User: What surface does the binder cover on this target, an outer membrane beta-barrel domain-containing protein from Sphingobacterium? The binder has 69 residues, and the target may be just one domain.

Target: MKKIIFIVLVSLISLEGYGQENMQKKSEIRVGYGLIPVQEIGTMLGEGIFMGLLGREVEHSSGTGTFTAGYSRNLNKRLSIGIDGFYGKNTVSYKDDLGDSKWNVFGGLLNMQYSYLNKIKLKLYGKGGLGYAKFNNRQKEDRASFGALSYQFTPIAIRYGNKIGVYGEFGFGYLGIANVGISLKL

Starting binder: LLLLFLEDFDRFLRIVAEVAARYRRGLSPDEVEEAIEELRERSPGMILAPIVVGVMESRLEILRRRRRR

Here is the predicted structure of the unmutated complex.
Amino acid sequence: MKKIIFIVLVSLISLEGYGQENMQKKSEIRVGYGLIPVQEIGTMLGEGIFMGLLGREVEHSSGTGTFTAGYSRNLNKRLSIGIDGFYGKNTVSYKDDLGDSKWNVFGGLLNMQYSYLNKIKLKLYGKGGLGYAKFNNRQKEDRASFGALSYQFTPIAIRYGNKIGVYGEFGFGYLGIANVGISLKL
Amino acid sequence: LLLLFLEDFDRFLRIVAEVAARYRRGLSPDEVEEAIEELRERSPGMILAPIVVGVMESRLEILRRRRRR
Repeated sequence: MKKIIFIVLVSLISLEGYGQENMQKKSEIRVGYGLIPVQEIGTMLGEGIFMGLLGREVEHSSGTGTFTAGYSRNLNKRLSIGIDGFYGKNTVSYKDDLGDSKWNVFGGLLNMQYSYLNKIKLKLYGKGGLGYAKFNNRQKEDRASFGALSYQFTPIAIRYGNKIGVYGEFGFGYLGIANVGISLKL
Repeated sequence: LLLLFLEDFDRFLRIVAEVAARYRRGLSPDEVEEAIEELRERSPGMILAPIVVGVMESRLEILRRRRRR
């Protein structure tokens, strides 16, 4: 197991090196955190409706938000294409001895970004994406899962920095209504 | 554009409210399944519907599994 994981990691690193050293910054990696992602809204609502139909009440709902990582590449001065991954958890608590309903949601989306303004240290842009998410539910020893389309619509976003920067993305979808993080241009 | 997302969300919540009102008493698993299908049929293309319906179906699956034990 460990040796196989190591070989896979080394191979991935080697593929990046084989792709030639990039003398110009055409790519960007990101890590971030999203607030109020749609999957939390939907799981809370779905749990509430389901238990309401059974005559029970939801006592409490909590979630982590969504952790995100992404990679994008400039196609030209205004347009970029990339991928985002997301991961988050939430828990819905019920009255009585039923225990907690735990959700793990992860997935990805393909994105496209359009720059309204693209200066050396400041980028204003919009972003949209579509993909797939998997919702995993665990309640005590029972498990269930389903898949759904993932999406993000981000009419306004800002990045500040040069090689290393900070960004904020504001919209609606699986990356959250607000997503903030750090990016590195390659 | 934002108004379109808000209208979609509001319309979905109205459908949820109507279904919940029709089925307000404690339901059997078969009745819950019927409510889920009604919700699915009345909410085509709505942005939260696949998540909500999927969550409800997952919970129904667990409920039925437990009753068979």

Reply: It covers a largely hydrophobic helical stretch of the target, including Leu45, Ile49, Phe50 and Leu53, and neighbouring strands and loops bearing aromatic and polar side chains. The binder's third helix supplies much of the contact. All structures and changes in binding here come from computation, not measurement.

User: Call the best design so far the parent. If S58T and R59N are the only differences from it, does binding stay the same?

Reply: No, it is predicted to increase, and this design becomes the parent. Binder Ser58 only grazes the target, whereas threonine, with its extra methyl, rests against target Trp103, Asn137 and Ala144. Asn59 gives up arginine's salt bridge to target Glu47 but hydrogen-bonds to Glu47, Tyr94 and Gln139. A compact polar group may suit this spot, though either replacement could explain the gain.

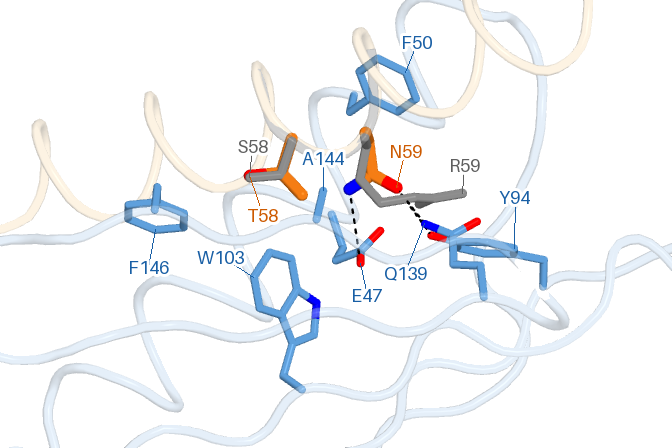
R59N and S58T near target Glu47, Tyr94, Trp103 and Gln139, with old side chains gray, new ones orange and target residues blue. These views use one predicted model apiece and draw its polar contacts as dashes; only those that persist from model to model count as bonds in the text.

User: Does a design with V16N and N59R lose or gain affinity?

Reply: It loses a great deal in the prediction, so the parent stays. Binder Arg59 recovers the salt bridge with target Glu47, while binder Thr58 loses touch with target Asn137. Asn16 still meets target Ile49, but puts an amide against a hydrocarbon side chain, which is plausibly costly.

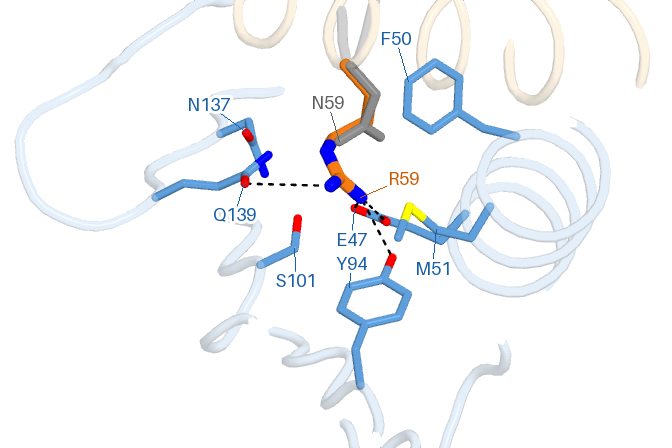
N59R beside target Glu47, Phe50, Tyr94 and Gln139.

User: How would you describe the impact of R25S and V55N on binding?

Reply: Negligible, most likely, and neither is kept. Binder residue 25 only skims the target as arginine or serine. Asn55 loses valine's contacts with target Thr43 and Phe146 but hydrogen-bonds to the Glu47 backbone, perhaps an even trade.

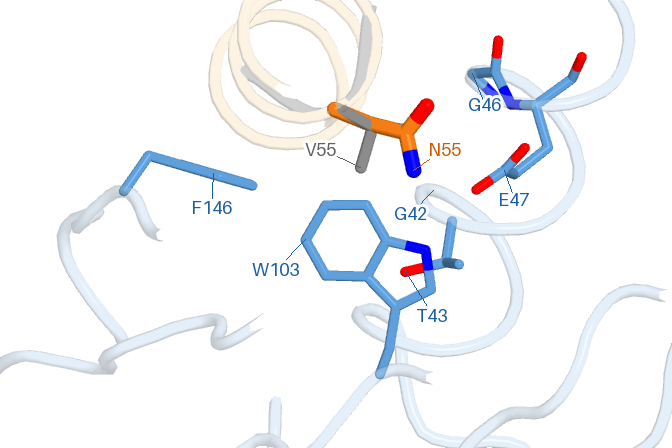
V55N among target Thr43, Gly46, Glu47, Trp103 and Phe146.

User: With V32W, M56Y, T58L and R69H, is binding unchanged?

Reply: No, it is predicted to fall sharply, and the design is dropped. Binder Trp32 shifts from target Phe50 to Leu54, Tyr56 trades target Gly46 for Leu53, and Leu58 spreads onto Ser145 and Phe146. His69 loses arginine's salt bridges to target Glu141 and Asp142. Backbone hydrogen bonds from binder Gly26 and Leu27 to target Leu53 also vanish, suggesting that the added bulk displaces that loop.

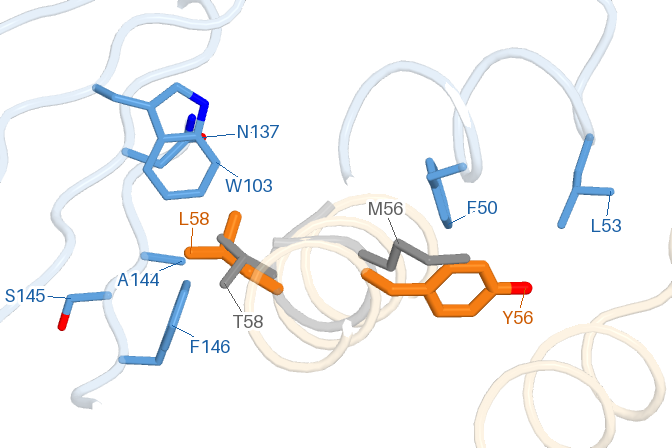
T58L and M56Y with target Phe50, Leu53, Trp103 and Phe146.

User: Is affinity lost or gained with L27I, I47T, L48I and V55I?

Reply: The prediction is a loss, so the parent stands. Binder residues 27, 47 and 55 keep their partners, including the backbone bonds to target Leu53 and Tyr151. Ile48 moves from target Val38 to Ile41 and Gly42, and binder Phe9 takes over from Phe12 against target Leu45. These small shifts do not clearly explain the result.

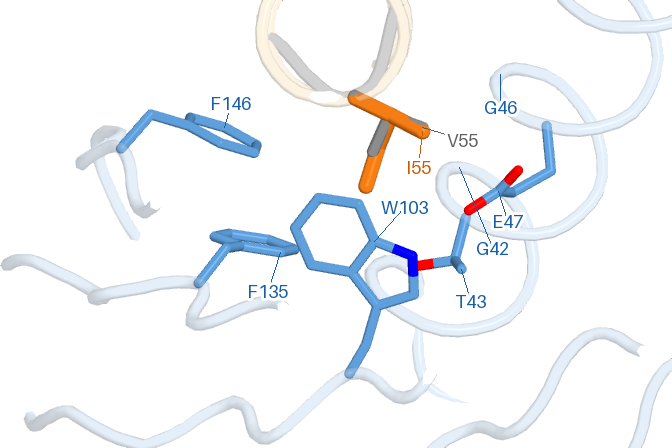
V55I against target Thr43, Gly46, Glu47, Trp103 and Phe146.

User: What impact do P50L and N59T have?

Reply: Strongly negative, most likely, and both are discarded. Binder residue 50 hardly reaches the target either way. Thr59 still touches target Phe50 but loses asparagine's hydrogen bonds to Glu47, Tyr94 and Gln139, probably because its hydroxyl cannot match the amide's reach. Binder Phe12, Leu13 and Val52 also leave target Leu45, so the damage may be wider.

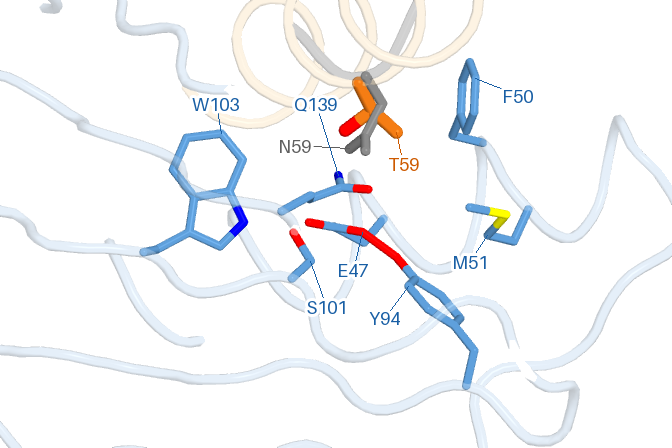
N59T near target Glu47, Phe50, Tyr94 and Gln139.

User: If only F5P and A20M are introduced, does binding hold steady?

Reply: No, modelled binding rises, making this the new parent. Binder Pro5 lies against target Phe172, as the phenylalanine does. Ala20 scarcely reaches target Leu53, whereas the longer, flexible methionine covers Ile49, Gly52 and Leu53. That added hydrophobic contact is a plausible cause, although it is not tested alone.

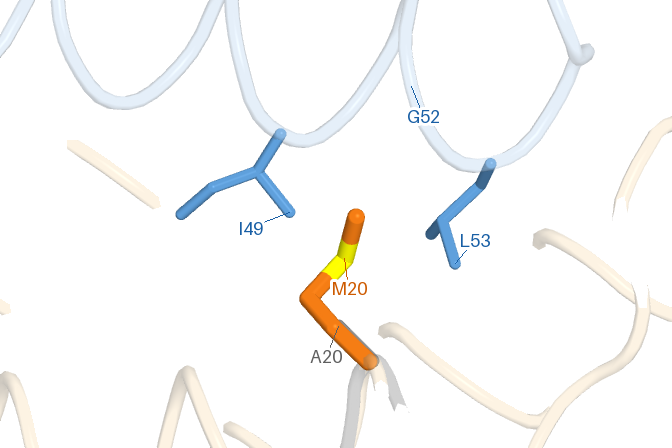
A20M beside target Ile49, Gly52 and Leu53.

User: Do R24L and I62L lower or raise affinity?

Reply: They lower predicted affinity greatly and are not kept. Binder Leu24 loses arginine's faint contact with target Leu53. Leu62 retains target Gln139 and Ala144 but not Asp142. Binder Met20 also leaves Leu53, and hydrogen bonds from binder Asn59 to target Tyr94 and binder Arg66 to the Gln139 backbone disappear. Even a change in branching may unsettle neighbours, though R24L could share the blame.

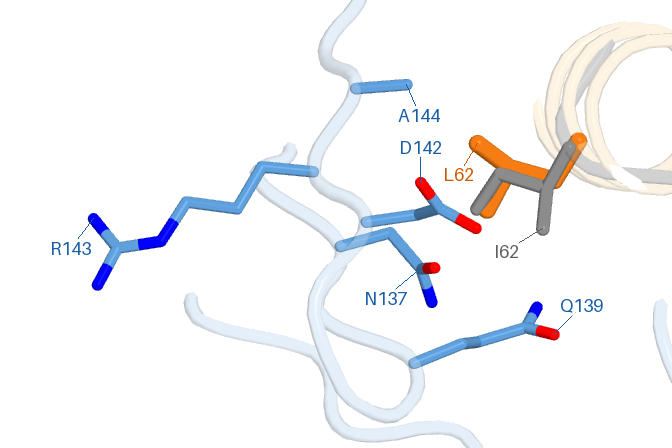
I62L near target Gln139, Asp142 and Ala144.

User: How would you describe the effect of R25S and V55N on the current parent?

Reply: Probably negligible, so the parent is unchanged. Binder Ser25 weakens arginine's contact with target Gly55. Asn55 again exchanges packing on target Thr43 and Phe146 for a hydrogen bond to the Glu47 backbone.

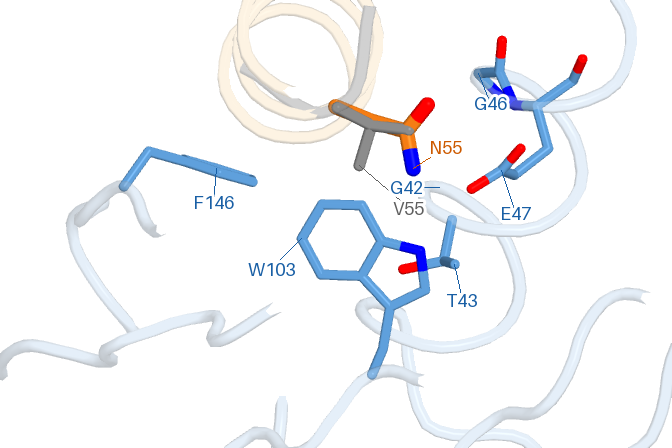
V55N with target Thr43, Glu47, Trp103 and Phe146.

User: Would binding stay the same with R24A, R25N, I47F and T58Y?

Reply: No, a large decrease is predicted, and the design is set aside. Binder residues 24 and 25 keep similar contacts. Phe47 adds packing on target Tyr151 and Phe153, and Tyr58 adds a hydrogen bond to target Asn137. However, binder Asn59 loses its bonds to target Tyr94 and Gln139. A large ring next door may push it out of place.

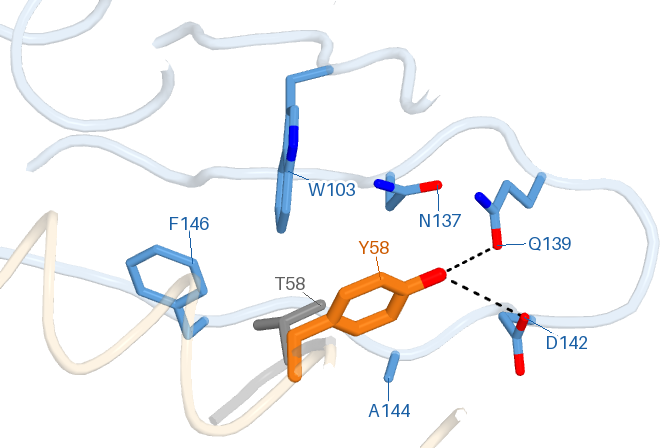
T58Y among target Trp103, Asn137, Gln139 and Ala144.

User: Does the G26W and R65Y design lose or gain affinity?

Reply: It loses computed affinity, so the parent remains. Binder Trp26 lies on target Leu54 and Gly55 but gives up glycine's backbone bond to Leu53, perhaps because the loop needs glycine's flexibility. Tyr65 only brushes target Arg143, losing arginine's hydrogen bond to that backbone.

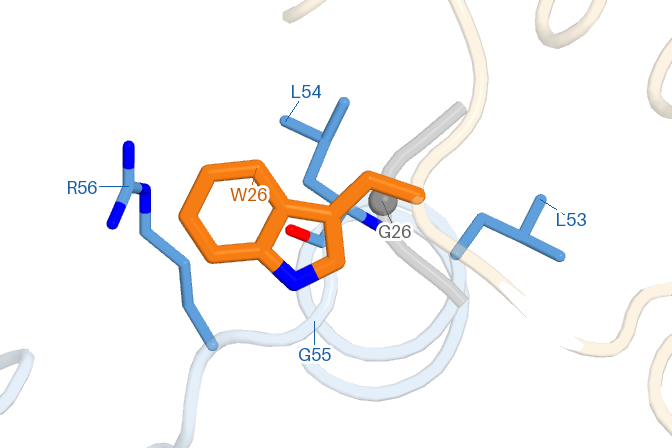
G26W beside target Leu53, Leu54 and Gly55.

User: And the impact of V32L with V55N?

Reply: Most likely negligible, and the design is not adopted. Binder Leu32 meets target Phe50 and Leu53 just as valine does, and Asn55 again trades packing for the bond to target Glu47. Binder Asn59 loses its bond to target Tyr94 here too, so that loss need not always be costly.

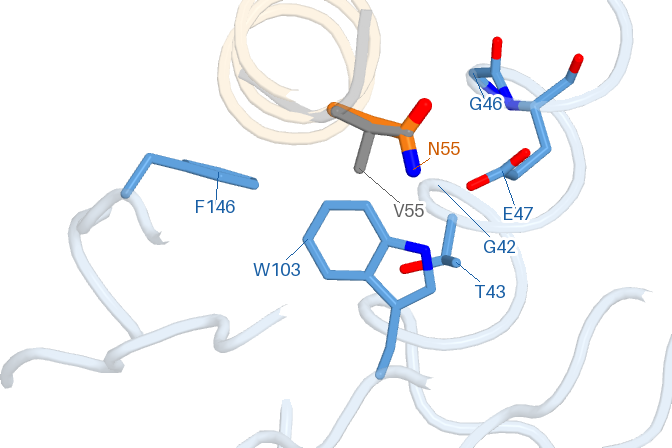
V55N near target Gly46, Glu47 and Trp103.

User: If F9M, R24G, R25S and V32L are the only differences, is binding the same?

Reply: No, it is expected to increase, and this becomes the parent. Binder Met9 reaches target Phe172, where Phe9 has no stable contact. Ser25 now hydrogen-bonds to the backbone of target Gly52 and Gly55, while Gly24 makes little contact and Leu32 keeps valine's partners. Ser25 lacks these bonds in the earlier designs, so glycine beside it may let the loop settle closer. No single replacement can be credited.

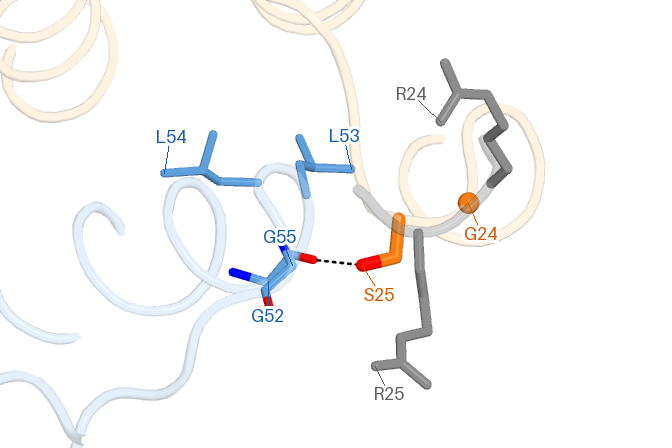
R25S and R24G near target Gly52, Leu53 and Gly55.

User: Is affinity lost or gained with M20W, I62F, L63D and R69A?

Reply: Lost, according to the prediction, so none is carried forward. Binder Trp20 trades target Ile49 for Gly52, and binder Ser25 loses both bonds to the target backbone, possibly through crowding. Phe62 adds contact with target Arg143, but Asp63 puts a charge near hydrophobic Phe50 and Leu54. Ala69 gives up the salt bridges to target Glu141 and Asp142, although binder Arg65 gains one to Asp142.

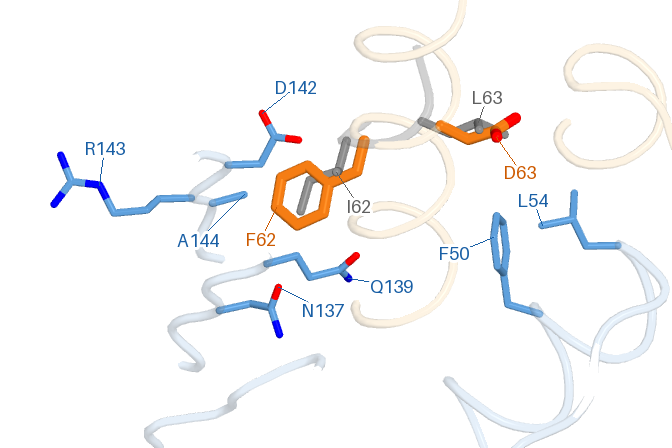
I62F and L63D with target Phe50, Leu54, Asp142 and Arg143.

User: How do I51P and G54P affect binding?

Reply: Very negatively, most likely, and the parent stays. Binder Ile51 nestles among target Val38, Gly42, Phe135 and Tyr174, whereas proline keeps only Phe135. Pro54 presses more closely on target Phe146 than glycine does, but proline cannot donate a backbone hydrogen bond and may distort the third helix.

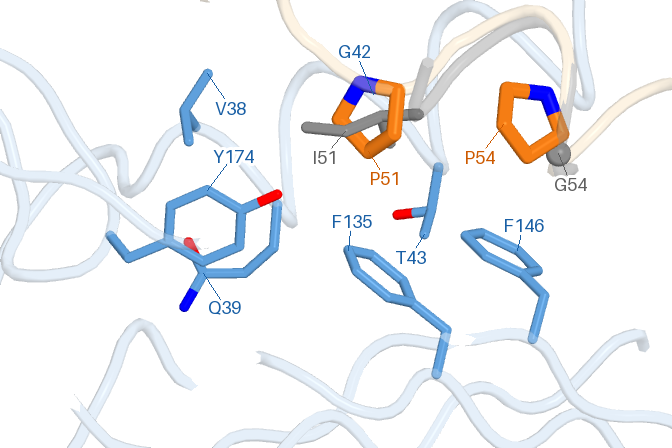
I51P and G54P near target Val38, Phe135, Phe146 and Tyr174.

User: Which design is best overall?

Reply: The one carrying F5P, F9M, A20M, R24G, R25S, V32L, S58T and R59N. It is predicted to bind far better than the start, with a confidently modelled interface.

Final binder: LLLLPLEDMDRFLRIVAEVMARYGSGLSPDELEEAIEELRERSPGMILAPIVVGVMETNLEILRRRRRR

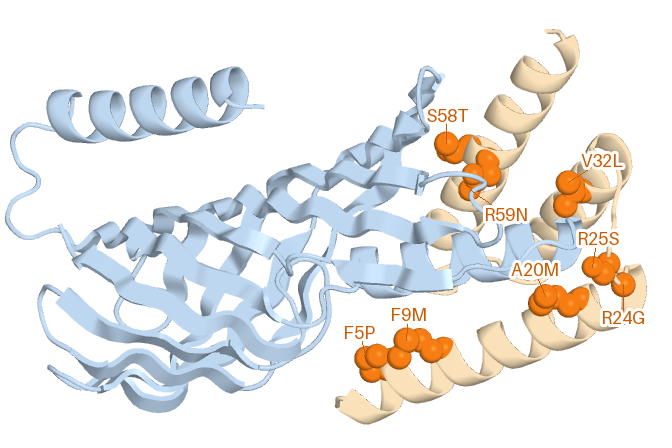
The whole final complex, with the target pale blue, the binder pale orange and side chains that differ from the start as orange spheres.

User: What does this target want from a binder?

Reply: The predictions favor hydrophobic cover along the target's Leu45, Ile49, Phe50 and Leu53, supplied by binder Phe12, Leu13, Val16, Met20, Leu32, Val52 and Met56. Binder Ile51 fits beside target Phe135 and Tyr174, Met9 meets Phe172, and position 55 accepts valine or asparagine.

At the polar patch, they favor compact Thr58 and Asn59, with the amide bonding to target Glu47, Tyr94 and Gln139, then Ile62 and arginines at 65, 66 and 69 facing the target's Gln139 to Arg143 stretch. Small residues at binder positions 24 to 26 appear to help that loop bond to the target backbone around Leu53.

They disfavor designs with large rings at binder positions 20, 26, 32, 56 or 58, a polar residue at 16, threonine at 59, leucine at 62, or prolines at 51 and 54. These replacements all come in combinations, so each individual warning is an inference.